Tuning a minibinder against a Kitasatospora UPF0042 protein

A glycine just ahead of a helix leaves a patch of bare backbone at this site on the UPF0042 nucleotide-binding protein from Kitasatospora. Nearby are a strand edge and an arginine-rich loop. All structures here are modelled, and each effect comes from comparing predicted interfaces, not from measurement.

Target: MTTDQLFDTDPARSDAVVLEPDDRLVQVVVTSFGYGHPGPVPEADVLLDLRRAYRNPHRDPRMRALTGFDDLVAAHVDATPGISALVRHTVAAVLDLVAEVGVPQHRLIRVAAGCVGGRHRSVRVARAVLDGVRAAGIGAEAVHLHVRQPVIQPVSPAGSAAAARTPGGAPAGPRARRGRR

Starting binder, 73 residues: MREFTEEEKAEIEEFAEEVAKEHGIKAKLIQGEDNSIYLILKLPSGLRIDIINADSKEEAKEQIEDFIEENVQ

Co-folded model of the target and the binder:
């Protein structure tokens, strides 16, 4: 078997990172991630915390199996109150930073978008920001850290009494009682 | 989804600015058309942006404090 030369083509690993490269000179990197997965929050000049970007989520089995690459998920996320305006403001801030830095070899501008699972909201928002930056003529790529990870059941952020409450279903004992994410 | 009046939004923004100032950073609220409120923190490390999703001024202030504290360490 030939060596898998791309980590996004490693079928033996469900945790493979997915890239959306650009053949232009890259000045902006947009990373999607899940706060619920191990590892540090990505370094970013602009960090979008999307964990509160819904109030009463509907658990549609069809969307559980999908990601922010799928039109059904994209439409759902885009219709979430405030998301479209957030994307526009983020693109504007990124373009201002690009103009300030000027030359890519000084450093790249980094954007990170995170939700709990890193598959739906963060992926869609990262792609929308990527599209907006590219539409302005700026070379940009995306890195999706957790889009191929198993689905994490979202914890409601609306102060629900069920916050962090898992009555013995999860095998991740101490981690199930972690503070917030 | 809670609707905040313009007076309530100004009060929430003033609170965010006061808390941020206590931590040596700047904060700004941006209003969305659908009663969404965005909190933007300007840190030396960069911008940190959260959507405030609250049913009361008190809850919004709690979310603002939490987000600021989480991001200033």
């Amino acid at each position: 078997m030939t060596t898998d030369q791309l980590f996004d083509t490693d079928p033996a690993r469900s945790d493979a990172v997915v890239l959306e490269p650009d053949d232009r000179l890259v000045q902006v990197v947009v990373t999607s991630f899940g706060y619920g997965h191990p590892g540090p929050v990505p370094e970013a000049d602009v960090l979008l915390d999307l964990r509160r970007a819904y109030r009463n989520p509907h658990r549609d089995p069809r969307m559980r199996a999908l990601t922010g690459f799928d039109d059904l998920v994209a439409a759902h996320v885009d219709a979430t109150p405030g998301i479209s305006a957030l994307v526009r403001h983020t693109v504007a801030a990124v373009l201002d930073l690009v103009a300030e830095v000027g030359v890519p070899q000084h450093r790249l501008i980094r954007v990170a978008a995170g939700c709990v699972g890193g598959r739906h909201r963060s992926v869609r928002v990262a792609r929308a920001v990527l599209d907006g930056v590219r539409a302005a003529g700026i070379g940009a790529e995306a890195v999706h850290l957790h889009v191929r990870q198993p689905v994490i059941q979202p914890v409601s952020p609306a102060g629900s009494a069920a916050a962090a409450r898992t009555p013995g279903g999860a095998p991740a004992g101490p981690r199930a009682r972690r503070g917030r994410r | 989804m809670r609707e905040f009046t313009e007076e309530e939004k100004a009060e929430i923004e003033e609170f965010a600015e006061e808390v941020a100032k206590e931590h040596g950073i700047k904060a700004k609220l941006i209003q969305g058309e659908d009663n969404s409120i965005y909190l933007i923190l300007k840190l030396p490390s960069g911008l940190r942006i959260d959507i405030i999703n609250a049913d009361s001024k008190e809850e919004a202030k709690e979310q603002i404090e939490d987000f600021i504290e989480e991001n200033v360490q």

The binder's third strand pairs with the target's backbone at D45, L47 and D49. Its second strand faces the target helix that follows G82, and its second helix meets target R51 and R52. Each round mutates the template, meaning the best binder so far.

1. N53D with Q63E ranks lower, and the template stays. In the binder's loop, N53 hydrogen-bonds to the backbone of target R52 and Y54, whereas aspartate, which lacks the amide donor, only rests against R52. E63, in the second helix, gains a salt bridge to that arginine. The lost bonds may outweigh it, but this round cannot separate the mutations.

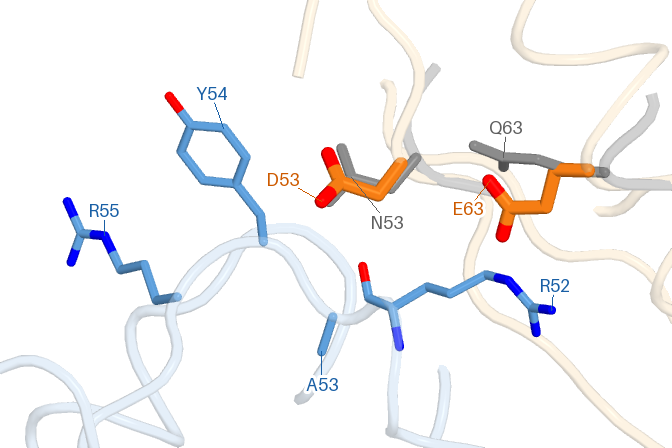
N53D and Q63E near target R52 and Y54, with old side chains gray, new ones orange and target residues blue. Throughout, dashed lines are the polar contacts of just the one model drawn; the text goes by what most predictions agree on, which may be fewer bonds.

2. Y38L, in the second strand, is predicted to boost binding and joins the template. Tyrosine hydrogen-bonds to the backbone of target G82 and touches G82, A85 and L86. Leucine gives up that bond and lies against target A85, L86 and H89, while binder I51 gains contact with target G82 and I83. A smaller aliphatic side chain probably lets the surfaces settle together.

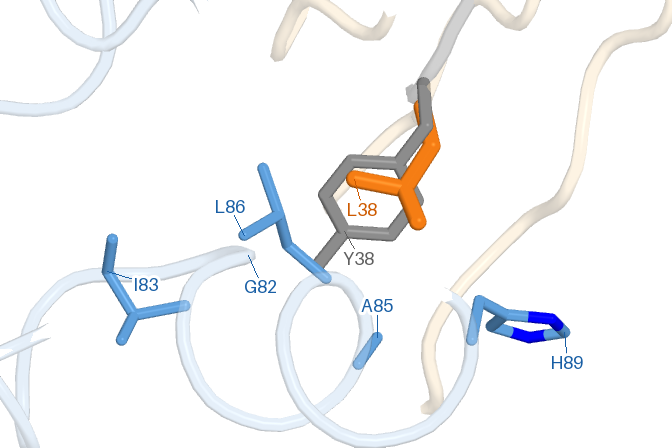
Y38L beside target G82, A85, L86 and H89.

3. E70D is predicted to diminish binding and is dropped. From the second helix, glutamate forms salt bridges with target R51 and R177, despite lying near the like-charged target D49. Aspartate, one carbon shorter, merely grazes target R52, and binder F67 loses contact with target D49. Reach seems to matter here.

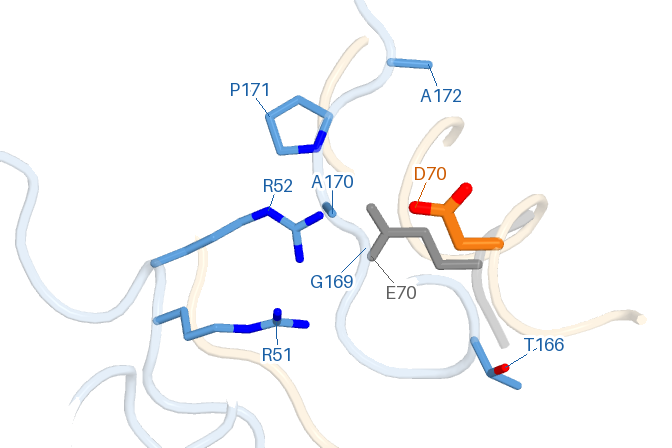
E70D with target R51 and R52.

4. Q63E alone makes no real difference, so Q63 stays. Either side chain leans on target R52, though binder D50 now loses its salt bridge to that arginine. This points to N53D as the likelier cause in round 1, although the template has since changed.

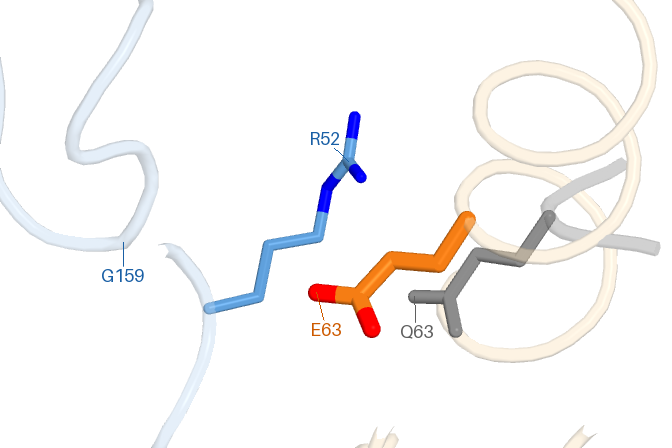
Q63E next to target R52.

5. K9L with S36G ranks higher, and both are carried forward. Position 9, in the first helix, has no lasting target contact as either residue. In the second strand, S36 touches target P81 and hydrogen-bonds to the G82 backbone, while glycine hardly meets either. Binder L38 now reaches target G82, and N53 rests on target R52. Removing the serine may allow a closer fit, but this round cannot divide the credit.

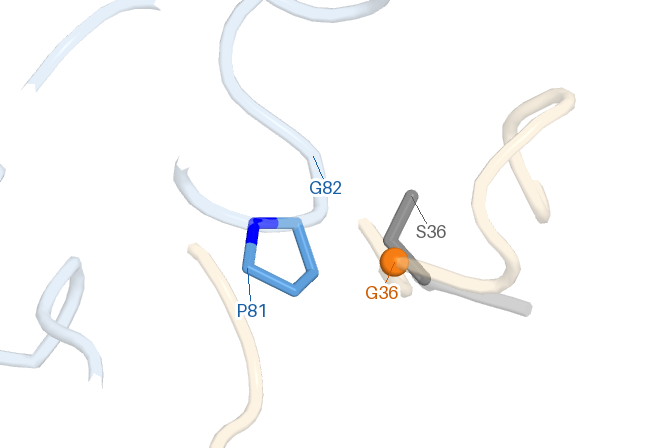
S36G opposite target P81 and G82.

6. G32R plus S45H ranks below the template and is discarded. G32, in the first strand, only brushes target A85, and arginine finds no stable partner. Loop position 45 skims target A44 and D45 as either residue. The contacts do not explain the drop.

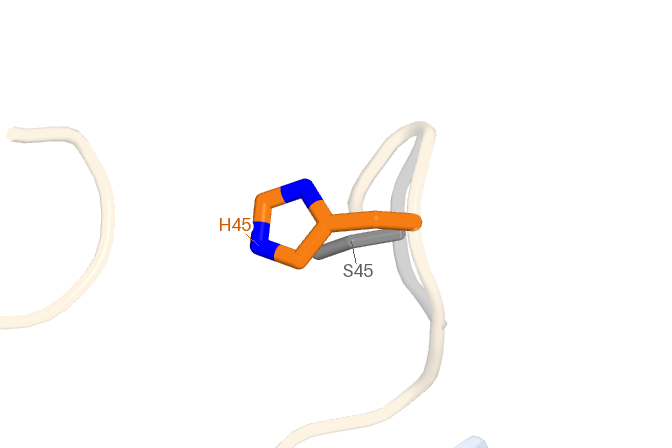
S45H, with no target residue close enough to draw.

7. D34E with I51F is predicted to diminish binding sharply, and neither is kept. At loop position 34, glutamate preserves aspartate's contacts with target P81 and G82 and adds a hydrogen bond to target S84. In the third strand, I51 nestles among target A53, G82, I83 and L86, but phenylalanine reaches only P81 and G82. Binder R48 and N53 lose hydrogen bonds to target A44 and R52, and L38 leaves target G82. The ring may be too bulky, though two mutations are in play.

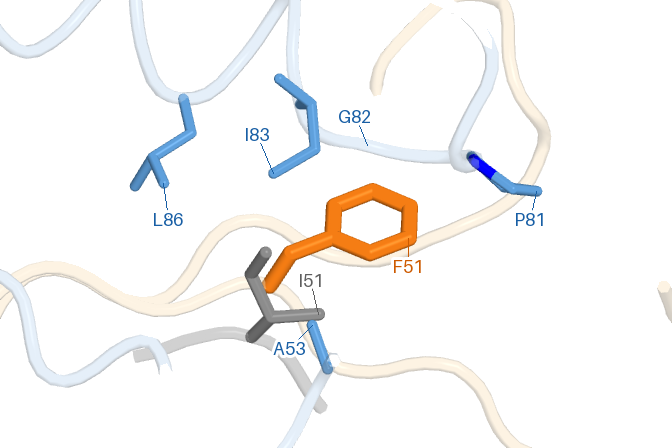
I51F among target A53, P81, G82, I83 and L86.

8. I51M leaves the ranking about level, so isoleucine remains. Methionine holds target A53, G82 and I83 but misses L86, and binder L38 slips off target G82. A flexible hydrophobic chain apparently adapts well enough to this hollow.

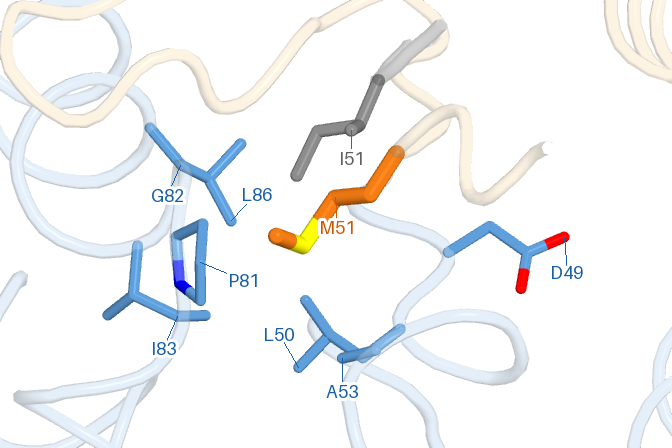
I51M with target A53, G82, I83 and L86.

9. With R48I, in the third strand, the design ranks lower and is set aside. Both residues lie against target L47, but only arginine hydrogen-bonds to the target A44 backbone. Binder I49 picks up target V46, while N53 and Q63 stop resting on target R52. Arginine's long polar side chain may help steady the pose.

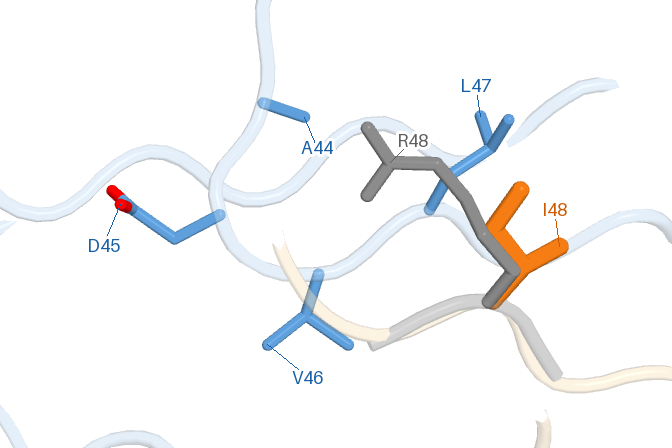
R48I alongside target A44 through L47.

10. D34E by itself leaves predicted binding essentially unchanged and is not adopted. Glutamate stays on target P81 and trades the G82 hydrogen bond for a salt bridge with target R55. Binder E33 also pairs with target R88, to no net benefit. That makes I51F the main suspect in round 7.

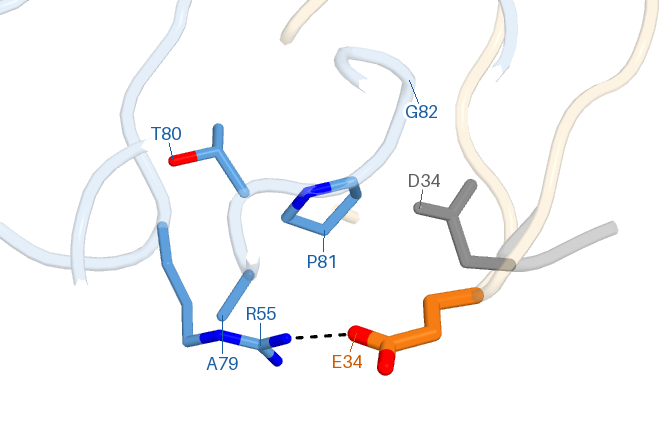
D34E near target R55, P81 and G82.

11. L38I ranks about even, and the template keeps leucine. Isoleucine retains target G82, A85 and L86 and adds H89. Binder I40 and I49 gain target H89 and V46 respectively, while I51 loses target G82. The two isomers seem to cover this helix face comparably.

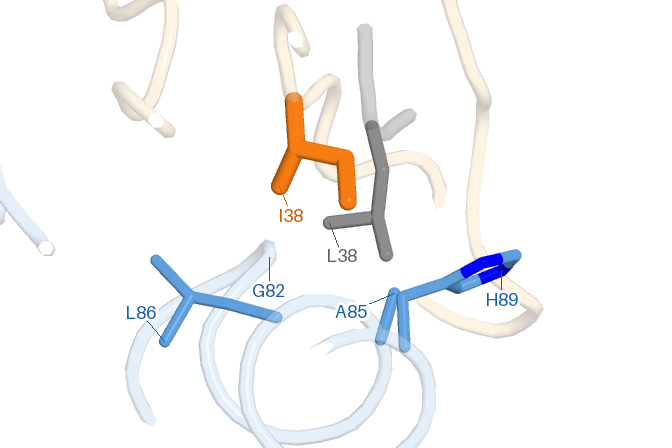
L38I against target G82, A85, L86 and H89.

12. For I49N, predicted binding is diminished, so I49 stays. This third-strand position keeps its backbone bonds to target L47 and D49 and still touches target L48 and L86. With the same partners, the likely cause is chemistry: a polar amide between leucines sheds water without finding hydrogen bonds in return.

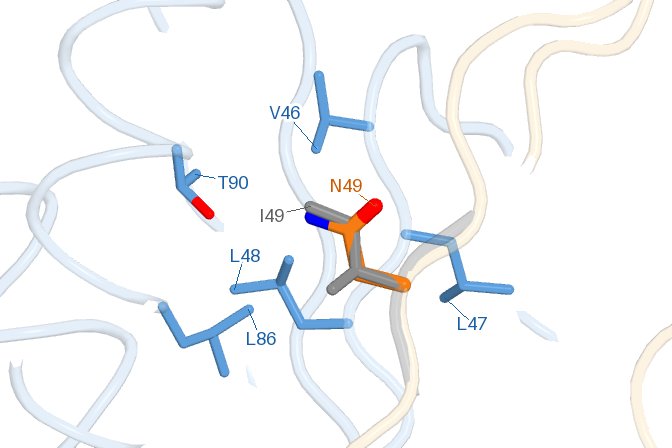
I49N beside target L47, L48 and L86.

13. E70Q has no clear effect on rank and is not retained. Glutamine replaces the salt bridge to target R51 with hydrogen bonds to R51 and D49, and removes the like-charge pairing with D49. Together with round 3, this suggests that length matters more than charge.

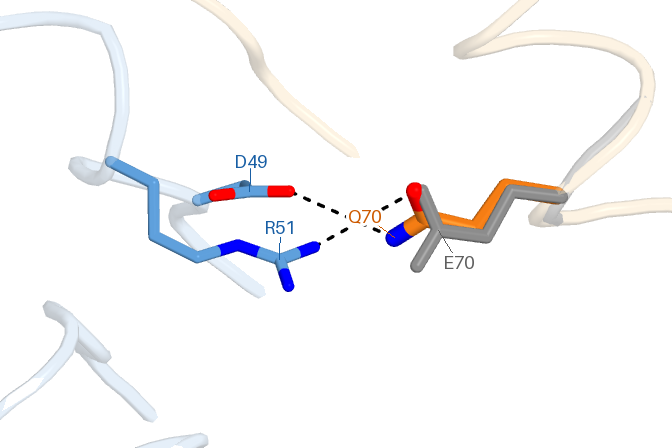
E70Q with target D49 and R51, the old binder overlaid on the new pose.

14. G36S is predicted to diminish binding, and glycine stays. Serine regains its contact with target P81 and its hydrogen bond to G82, but binder L38 loses target G82. Since L9 is still present, this supports crediting S36G in round 5. Room here appears to be worth more than the bond.

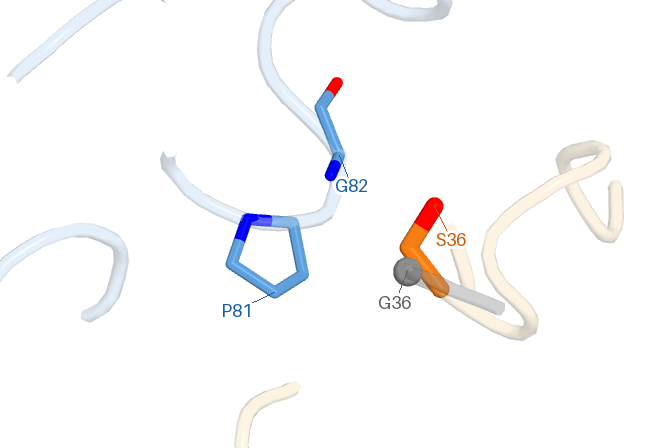
G36S facing target P81 and G82.

15. L38V with L47M lands about level with the template, which is unchanged. Valine keeps target G82 and L86 but loses A85. In the third strand, M47 preserves leucine's backbone pairing and its contact with target V46, and extends to target A93. Binder R48 loses its bond to target A44, and I51 loses target I83. Gains and losses may cancel.

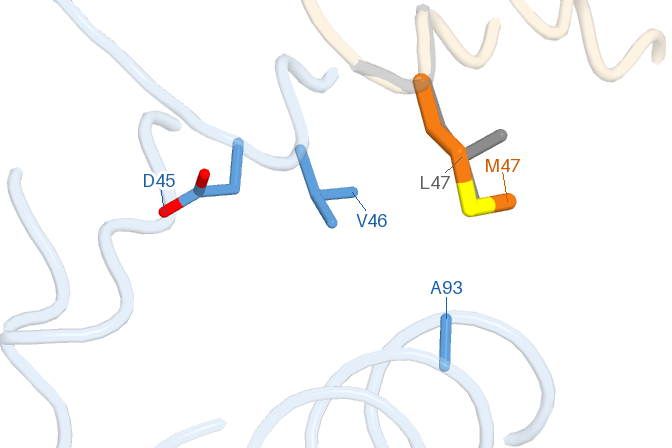
L47M near target D45, V46 and A93.

16. L38Y ranks far lower and is not kept. Tyrosine hydrogen-bonds to the target A85 backbone and touches A85, L86 and H89, but lacks leucine's contact with G82. As in round 2, a hydrogen bond does not seem to compensate for the ring's bulk.

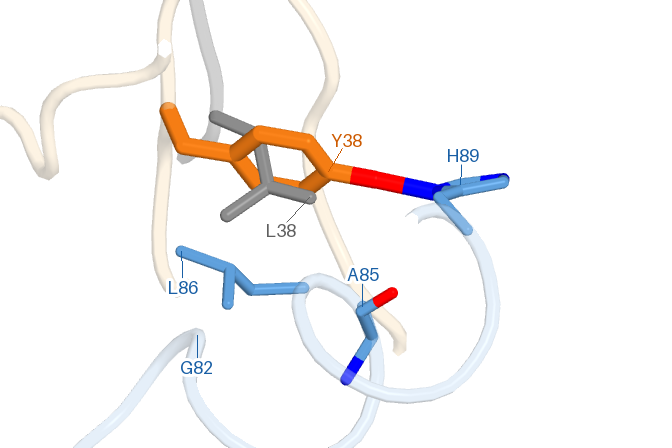
L38Y with target G82, A85, L86 and H89.

17. M1A with S45V barely moves the ranking, and neither is carried forward. At the binder's N-terminus, alanine rests on target P81, which methionine only grazes. Valine, like serine, hardly meets target A44 and D45. Both loop positions look peripheral.

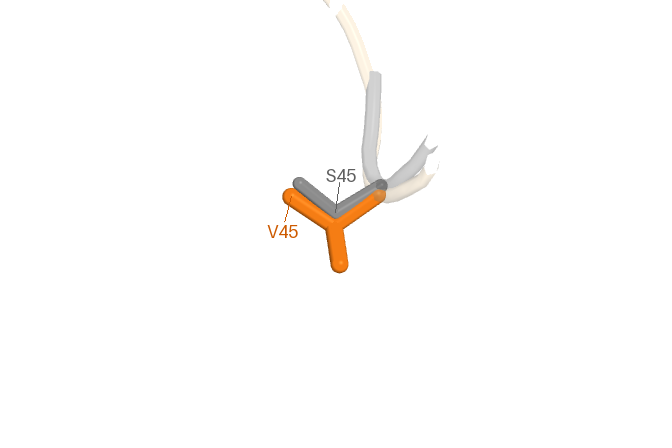
S45V, with no target residue near enough to show.

The best design is the round 5 template, carrying K9L, S36G and Y38L. It ranks far higher than the starting binder, and its interface is predicted with confidence.

Final binder: MREFTEEELAEIEEFAEEVAKEHGIKAKLIQGEDNGILLILKLPSGLRIDIINADSKEEAKEQIEDFIEENVQ

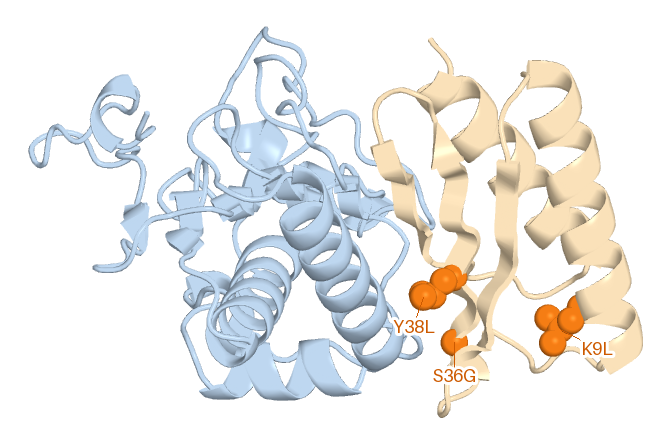
The final complex, with the target pale blue, the binder pale orange and side chains that differ from the start as orange spheres.

The predictions favor a binder that pairs its strand, at positions 47 and 49, with the target's edge from D45 to D49, and fits closely around target G82 and L86. That fit calls for glycine at binder position 36, leucine or isoleucine at 38, a hydrophobic residue such as isoleucine at 49, and isoleucine or methionine at 51.

Around this core, they favor polar side chains that reach their partners: binder R48 to the target A44 backbone, probably binder N53 to the backbone of target R52 and Y54, and glutamate or glutamine at 70 to target R51. Aspartate and glutamate serve about equally at binder position 34. They disfavor an aromatic ring at 38 and probably at 51, serine at 36, isoleucine at 48, a polar amide at 49 and a shortened side chain at 70. Near target G82, a snug fit appears to count for more than an extra hydrogen bond.